How does a small helical protein hold on to a surface crowded with negative charge? The site on this target, a putative adenylate kinase, mixes glutamates and aspartates with a few nonpolar side chains, and burying a carboxylate costs it the water around it. Every structure and ranking here comes from computation, with no affinity measured.

Target: MIIAITGTPGTGKTEVAKLLAKELKWKLIELNKLAEEKNFYRGYDEERECKIVDINKLSREIKKMKENLILEGHFSHDMSCDLVIVLRCAIGELRKRMEKRGWPEQKIEENIEAEIMGICKEEAEDDDKDVLEIDTTGKTAENVTKEIKLKLKKGAII

Starting minibinder: SLEELIEELAEEVREEYGLSDRQYRRVLRLALRAAELAEKDPEFFERADRIIERWYRERGEEAEETKRALLELLARVRAAQ

Structure prediction before any mutation:
Amino acid sequence: MIIAITGTPGTGKTEVAKLLAKELKWKLIELNKLAEEKNFYRGYDEERECKIVDINKLSREIKKMKENLILEGHFSHDMSCDLVIVLRCAIGELRKRMEKRGWPEQKIEENIEAEIMGICKEEAEDDDKDVLEIDTTGKTAENVTKEIKLKLKKGAII
Amino acid sequence: SLEELIEELAEEVREEYGLSDRQYRRVLRLALRAAELAEKDPEFFERADRIIERWYRERGEEAEETKRALLELLARVRAAQ
């Protein structure tokens, strides 16, 4: 069983994924960390001064893992998985979270616009996958994780 | 209607770019969402281009094709209005 946790940066993906993996006793895969550890890159984006992740290499590495997995990342919904969990957050709260992180205003605005458009949600809605959308506004990571577990039990997934 | 226009243009882009069913649905859903937001903010179509460019920059080849098709679709929608 493979569950992907996705969402716009700032929605709490990492904290929720860590808690969910711990409570289910499943292996946690943070996709950006895996890419860095294995050097799974296919190029460099000069404008952003960052490496371009090789999705195909990541996908093949995940397929070698014969166990229950929680995948974390803002593109984790592009991995082969059984369920996608999309974390959402109200724009005002999401902006405050990003400001607390000290991000530059331009980076904050770009991610706010992406959340307004709902790109993670729209990409995750695939006819062949189940998608669970969770609003994190005003909730702790613990509360969000409990909500997810209840929905997983009701759906007989766990 | 704007939705009907987007659907017609999306089918053209689908064939021209050889989109898979998955890619086509993403392109269509995102274009319809952008149009919905543009009803409240007419300049949103230009912002949508920047949002899409930034979102897909770090992604693989399938995402690059989806990006190009979506940007082309939005450009055709703007030109037709």

Each candidate adds mutations to the template, the best binder so far.

## Candidate 1

Q: What does R22A+R26M+E58M do to the starting design?

A: It ranks worse. Binder R22 and R26, on helix 2, lose their salt bridges to target D78, and R22 also its bridge to D126. In the loop, M58 cannot pair with target R48 as E58 did. Lost charge pairing is the likely cost.

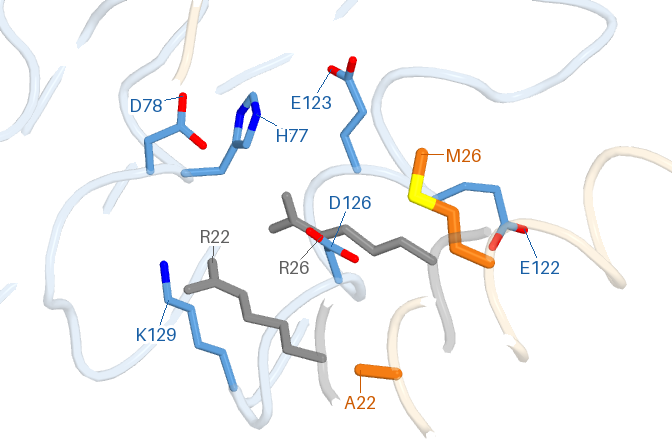
R26M and R22A near target D78, E123 and D126, with old side chains gray, new ones orange and target residues blue. Only one of the repeated predictions is pictured each time, with dashes for its possible hydrogen bonds; only those that persist from model to model count as bonds in the text.

## Candidate 2

Q: How does R25Y+R59L fare?

A: The modelled interaction gets weaker. Binder R25 paired with target D127, and loop residue R59 with target D78 and E123. Neither replacement can form a salt bridge, and both lie largely out of contact.

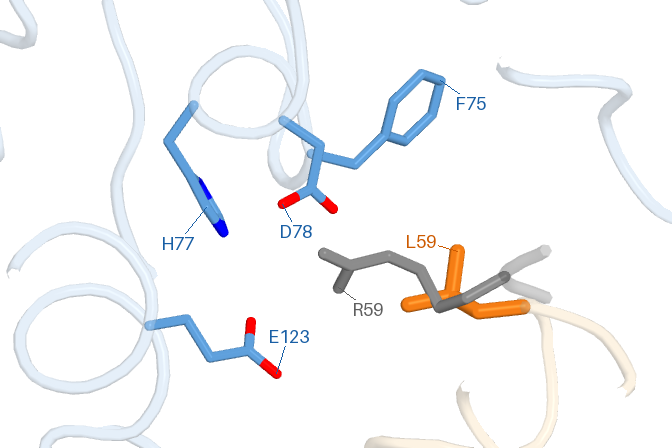
R59L beside target F75, D78 and E123.

## Candidate 3

Q: And R26Y+I51A+R54Q?

A: This ranks better and becomes the template. Binder Y26 gives up the bridge to target D78 but lies against E122 and E123. On helix 3, A51 still meets target E113 and A114, and uncharged Q54 still touches E110. Smaller side chains may seat this helix more comfortably, though no mutation is tested alone.

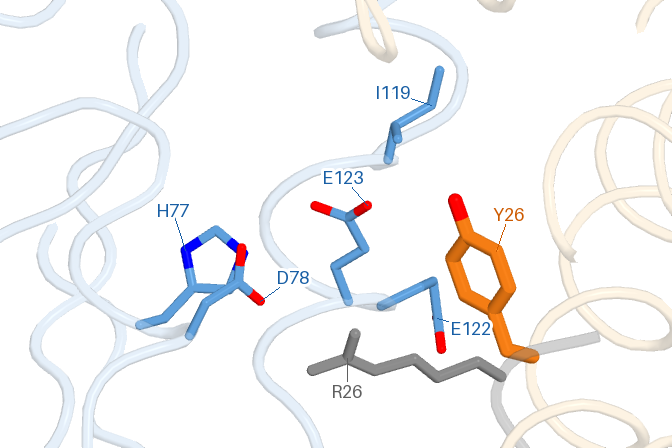
R26Y beside target D78, E122 and E123.

## Candidate 4

Q: What follows from R50K+A51F, both on helix 3?

A: Computed binding goes down. Binder F51 reaches further than alanine, adding target E110, M117 and I119, but binder A48 and I52 lose target M117. The ring may crowd its neighbours away. Position 50 had little contact to lose.

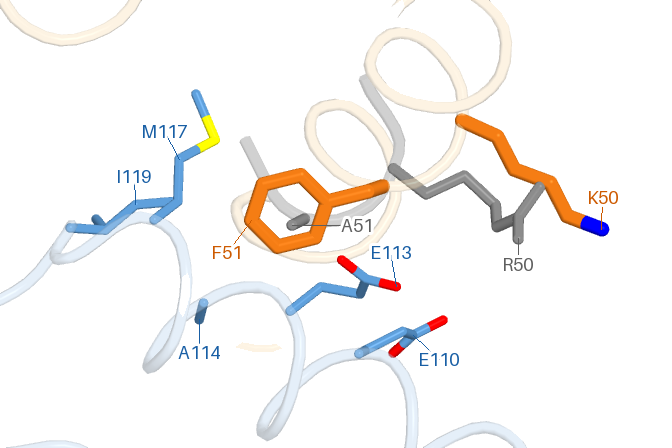
A51F and R50K near target E110, E113 and M117.

## Candidate 5

Q: Where does L30I+A34L+Q54D rank?

A: Far worse, with no reliable binding arrangement predicted. Binder L30 nestled against target M117, I119 and E122, while A34 grazed M117. Reshaping them may spoil the fit, and D54 could bring a repelling charge toward target E110.

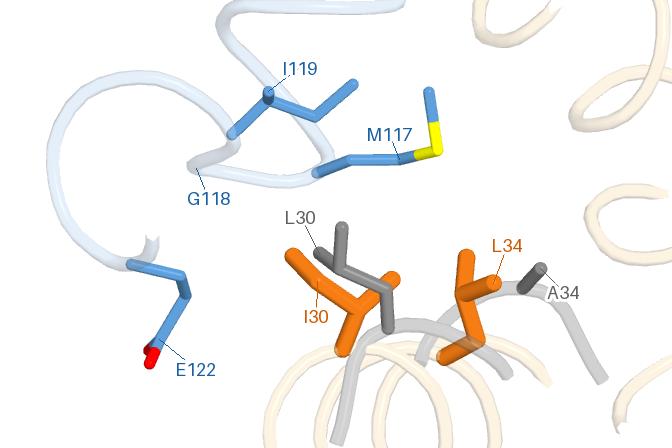
L30I and A34L near target M117 and I119.

## Candidate 6

Q: What about R22L+L30K+R33I, all along helix 2?

A: The modelled interaction gets much weaker, and the binder's placement is uncertain. Binder R22 and R33 had donated hydrogen bonds to the target backbone, which leucine and isoleucine side chains cannot do. K30 would also put charge beside nonpolar target M117 and I119.

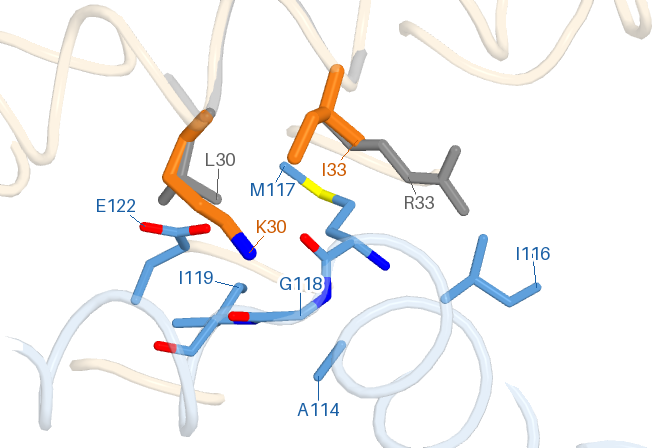
L30K and R33I, laid onto the earlier pose, near target I116, M117 and I119.

## Candidate 7

Q: Which way does Y17F+Y26R move the ranking?

A: It ranks worse. Binder R26 gains salt bridges to target D78, D126 and D127, while binder R22 and R29 lose some packing. Position 17, on helix 1, stays clear of the target. These contacts do not readily explain the drop.

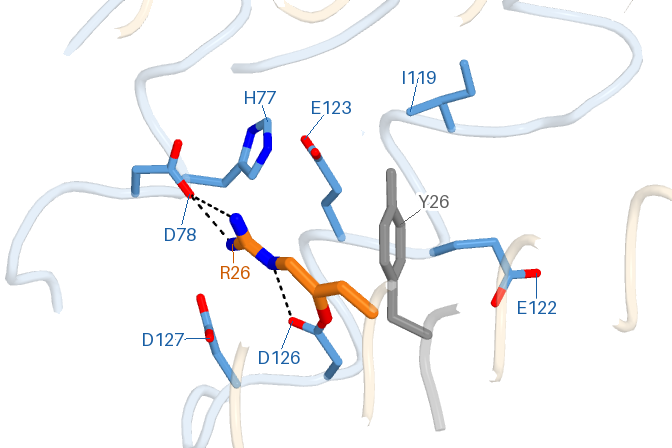
Y26R among target D78, E123, D126 and D127.

## Candidate 8

Q: What is the effect of R22K+Y56G?

A: Computed binding goes down. Binder K22 still touches target D126 but lacks arginine's salt bridge and its hydrogen bonds to the backbone of target E123 and E125. G56 loses tyrosine's hydrogen bond to target E123 and may loosen helix 3.

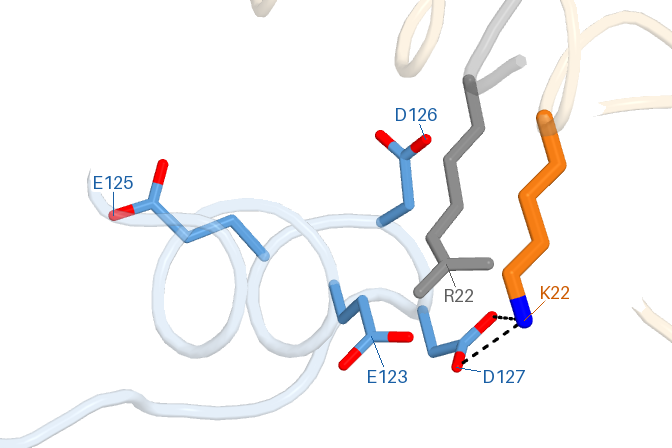
R22K near target E123, E125 and D126.

## Candidate 9

Q: How does helix 3 respond to A51N+W55K?

A: The design ranks far worse and finds no convincing pose. Binder W55 had rested against target A114, I119 and C120 while hydrogen-bonding to E123, a combination that flexible lysine probably cannot reproduce. N51 adds a polar group where alanine met target A114.

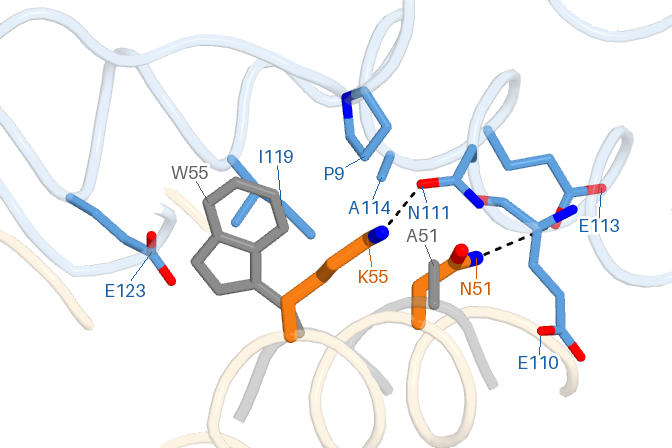
W55K and A51N near target A114, I119 and E123.

## Candidate 10

Q: What happens with L30Y+Q54F?

A: Computed binding goes sharply down, leaving no dependable pose. Binder L30 sat against target M117 and I119, and Q54 against E110. Either ring may be too bulky for its place.

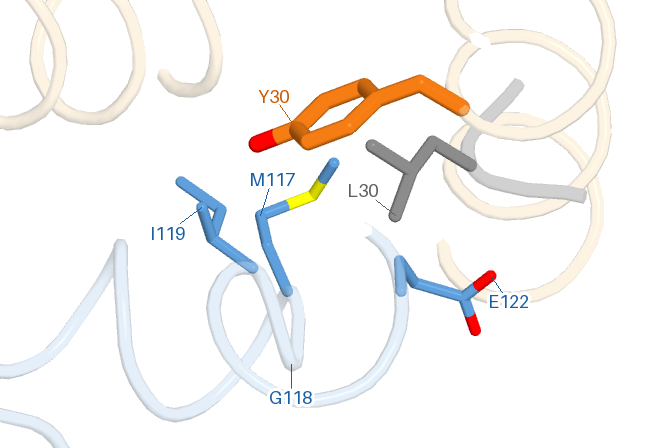
L30Y beside target M117, I119 and E122.

## Candidate 11

Q: And if the mutations are A51S+Y56E?

A: The result ranks far worse. Binder S51 keeps target E113 but loses A114. E56 no longer contacts the target, plausibly because a carboxylate is repelled by target E123, which accepted tyrosine's hydrogen bond.

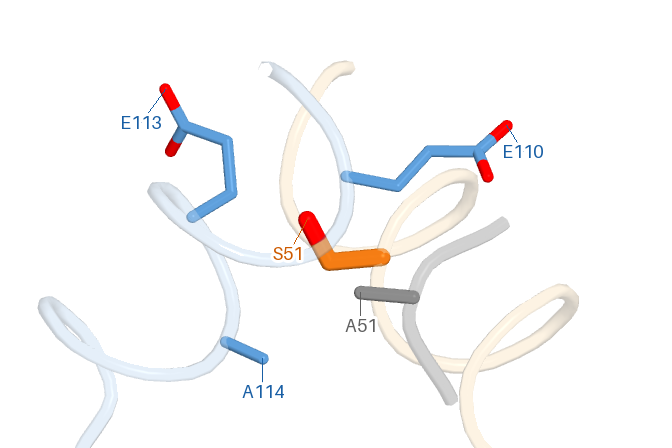
A51S near target E113 and A114.

## Candidate 12

Q: What does F45Y+R47L do on helix 3?

A: The modelled interaction gets stronger, making this the template. Binder L47 trades arginine's salt bridge with target E113 for packing that extends to I116 and M117, while binder R50 takes over the bridge. Nonpolar contact plausibly helps here. Y45 makes no lasting target contact, but an indirect effect is possible.

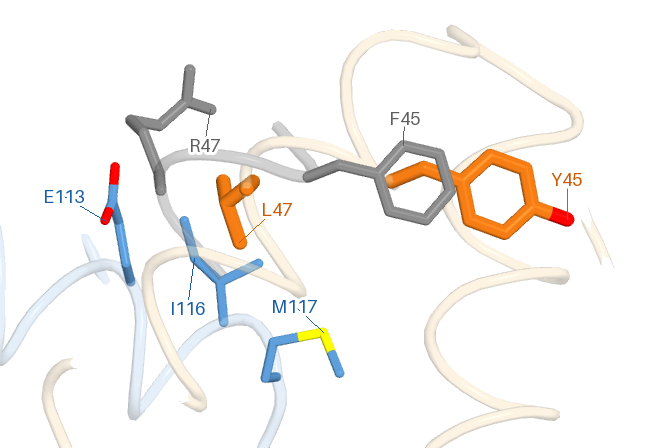
R47L and F45Y, with target E113, I116 and M117.

## Candidate 13

Q: How does R33Y+L37F compare?

A: It ranks far worse, and no pose can be trusted. Binder R33 hydrogen-bonded to the backbone of target I116 and lay along M117, while L37 only brushed them. Rigid rings on this stretch of helix 2 may fit poorly where arginine could bend.

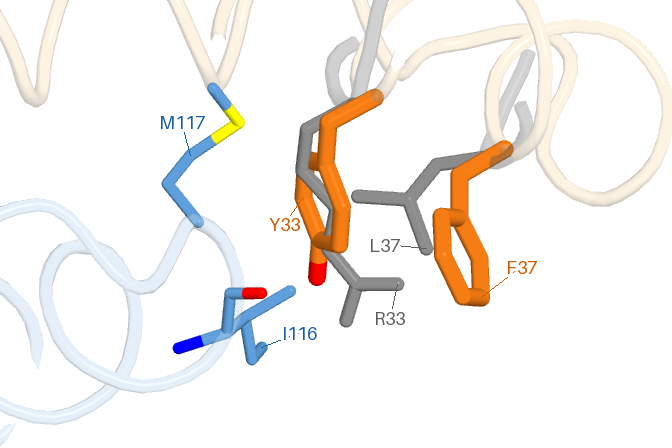
R33Y and L37F, laid onto the earlier pose, near target I116 and M117.

## Candidate 14

Q: What comes of R25D+L37E?

A: Computed binding goes down, and the binder sits differently. Its D25 loses arginine's bridge to target D127 and lies near like-charged E125. Binder E37 leaves target I116 and M117 for A90 and I91. The added acids probably disfavor the earlier arrangement.

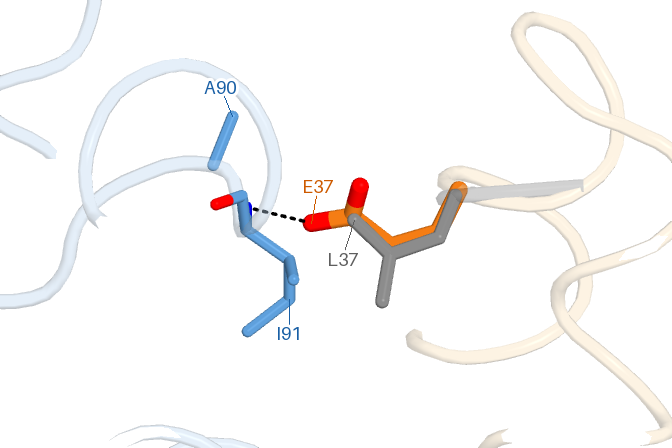
L37E near target A90 and I91, with the old binder laid onto the new pose.

## Candidate 15

Q: Where does Y26K+R29K+R50K land?

A: It ranks far worse. Binder K26 and K29 form salt bridges with target E123 and E122, but K50 drops the bridge to E113. Binder L47, A51 and W55 lose packing on target I116, M117 and A114, respectively. New charge pairs apparently cannot offset this poorer fit.

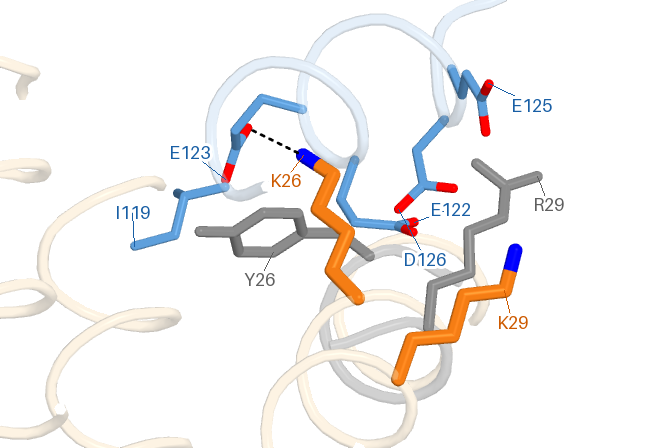
Y26K and R29K near target E122, E123 and D126.

## Candidate 16

Q: What changes with A34Y+G60R+E64D?

A: The modelled interaction gets far weaker, with no credible pose. Binder A34 touched target M117, so tyrosine may lack room. G60R could strain the loop, and D64, on helix 4, may fall short of target R48, with which E64 paired.

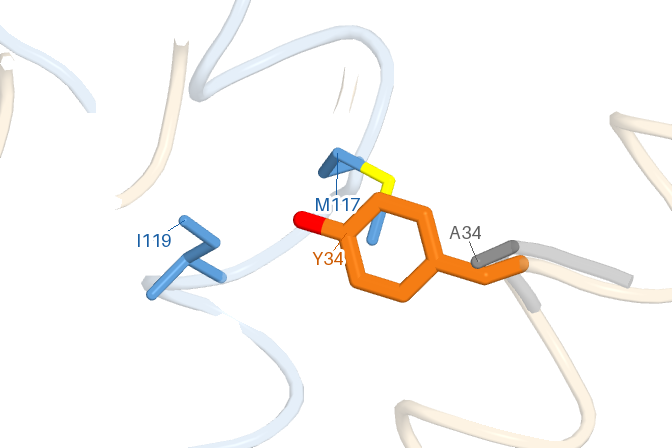
A34Y, laid onto the earlier pose, near target M117 and I119.

## Candidate 17

Q: How does R22L+A51L turn out?

A: Computed binding goes far down, and the pose is unresolved. Leucine cannot replace binder R22's salt bridges to target D78 and D126. L51 may also crowd target E113 and M117, where alanine fitted.

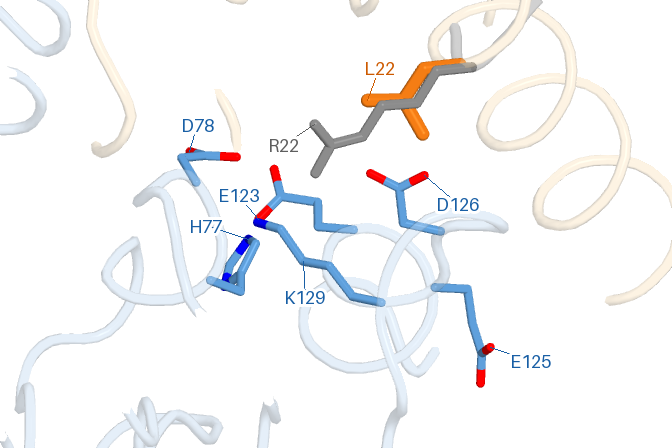
R22L, laid onto the earlier pose, near target D78 and D126.

## Candidate 18

Q: What does Y26R+Q54S bring?

A: It ranks better and becomes the template. Binder R26 forms salt bridges with target D78, E123 and D126, and binder R22 and R29 gain bridges to target D127 and E125. The smaller S54 still touches target E110. Because Y26R accompanied a drop in candidate 7, its value may depend on the surrounding mutations, or serine may be responsible.

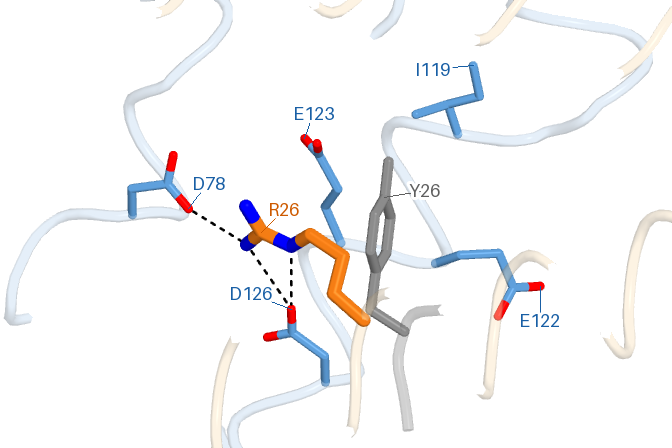
Y26R among target D78, E123 and D126.

## What the predictions favor

Candidate 18 is the best overall and ranks far better than the start, with a confidently predicted interface. Its net changes are F45Y+R47L+I51A+R54S.

Final sequence: SLEELIEELAEEVREEYGLSDRQYRRVLRLALRAAELAEKDPEFYELADRAIESWYRERGEEAEETKRALLELLARVRAAQ

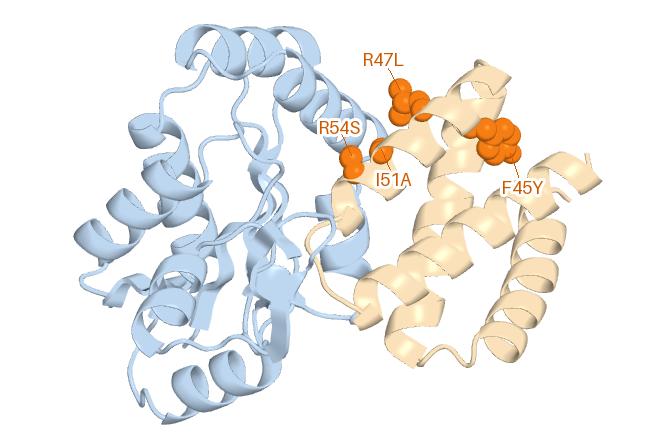
The final complex, target pale blue and binder pale orange, with side chains that differ from the start as orange spheres.

Because mutations came in groups, each preference is an inference. The predictions favor arginines at binder positions 22, 25 and 29, facing the target's acidic stretch from E122 to D127, with R22 also reaching D78. Position 26 accommodates arginine or tyrosine, depending on context. Binder R33 bonds to the target backbone, and R50 pairs with target E113.

Around target I116, M117 and I119, they favor modest nonpolar side chains: binder L30, A34, L37, L47 and A51. The large rings belong at binder W55 and Y56, which both pack and hydrogen-bond to target E123, while a small neutral polar residue suits position 54.

They disfavor new acids facing this site, lysine in place of the interface arginines, and added bulk at binder positions 30, 34 and 51.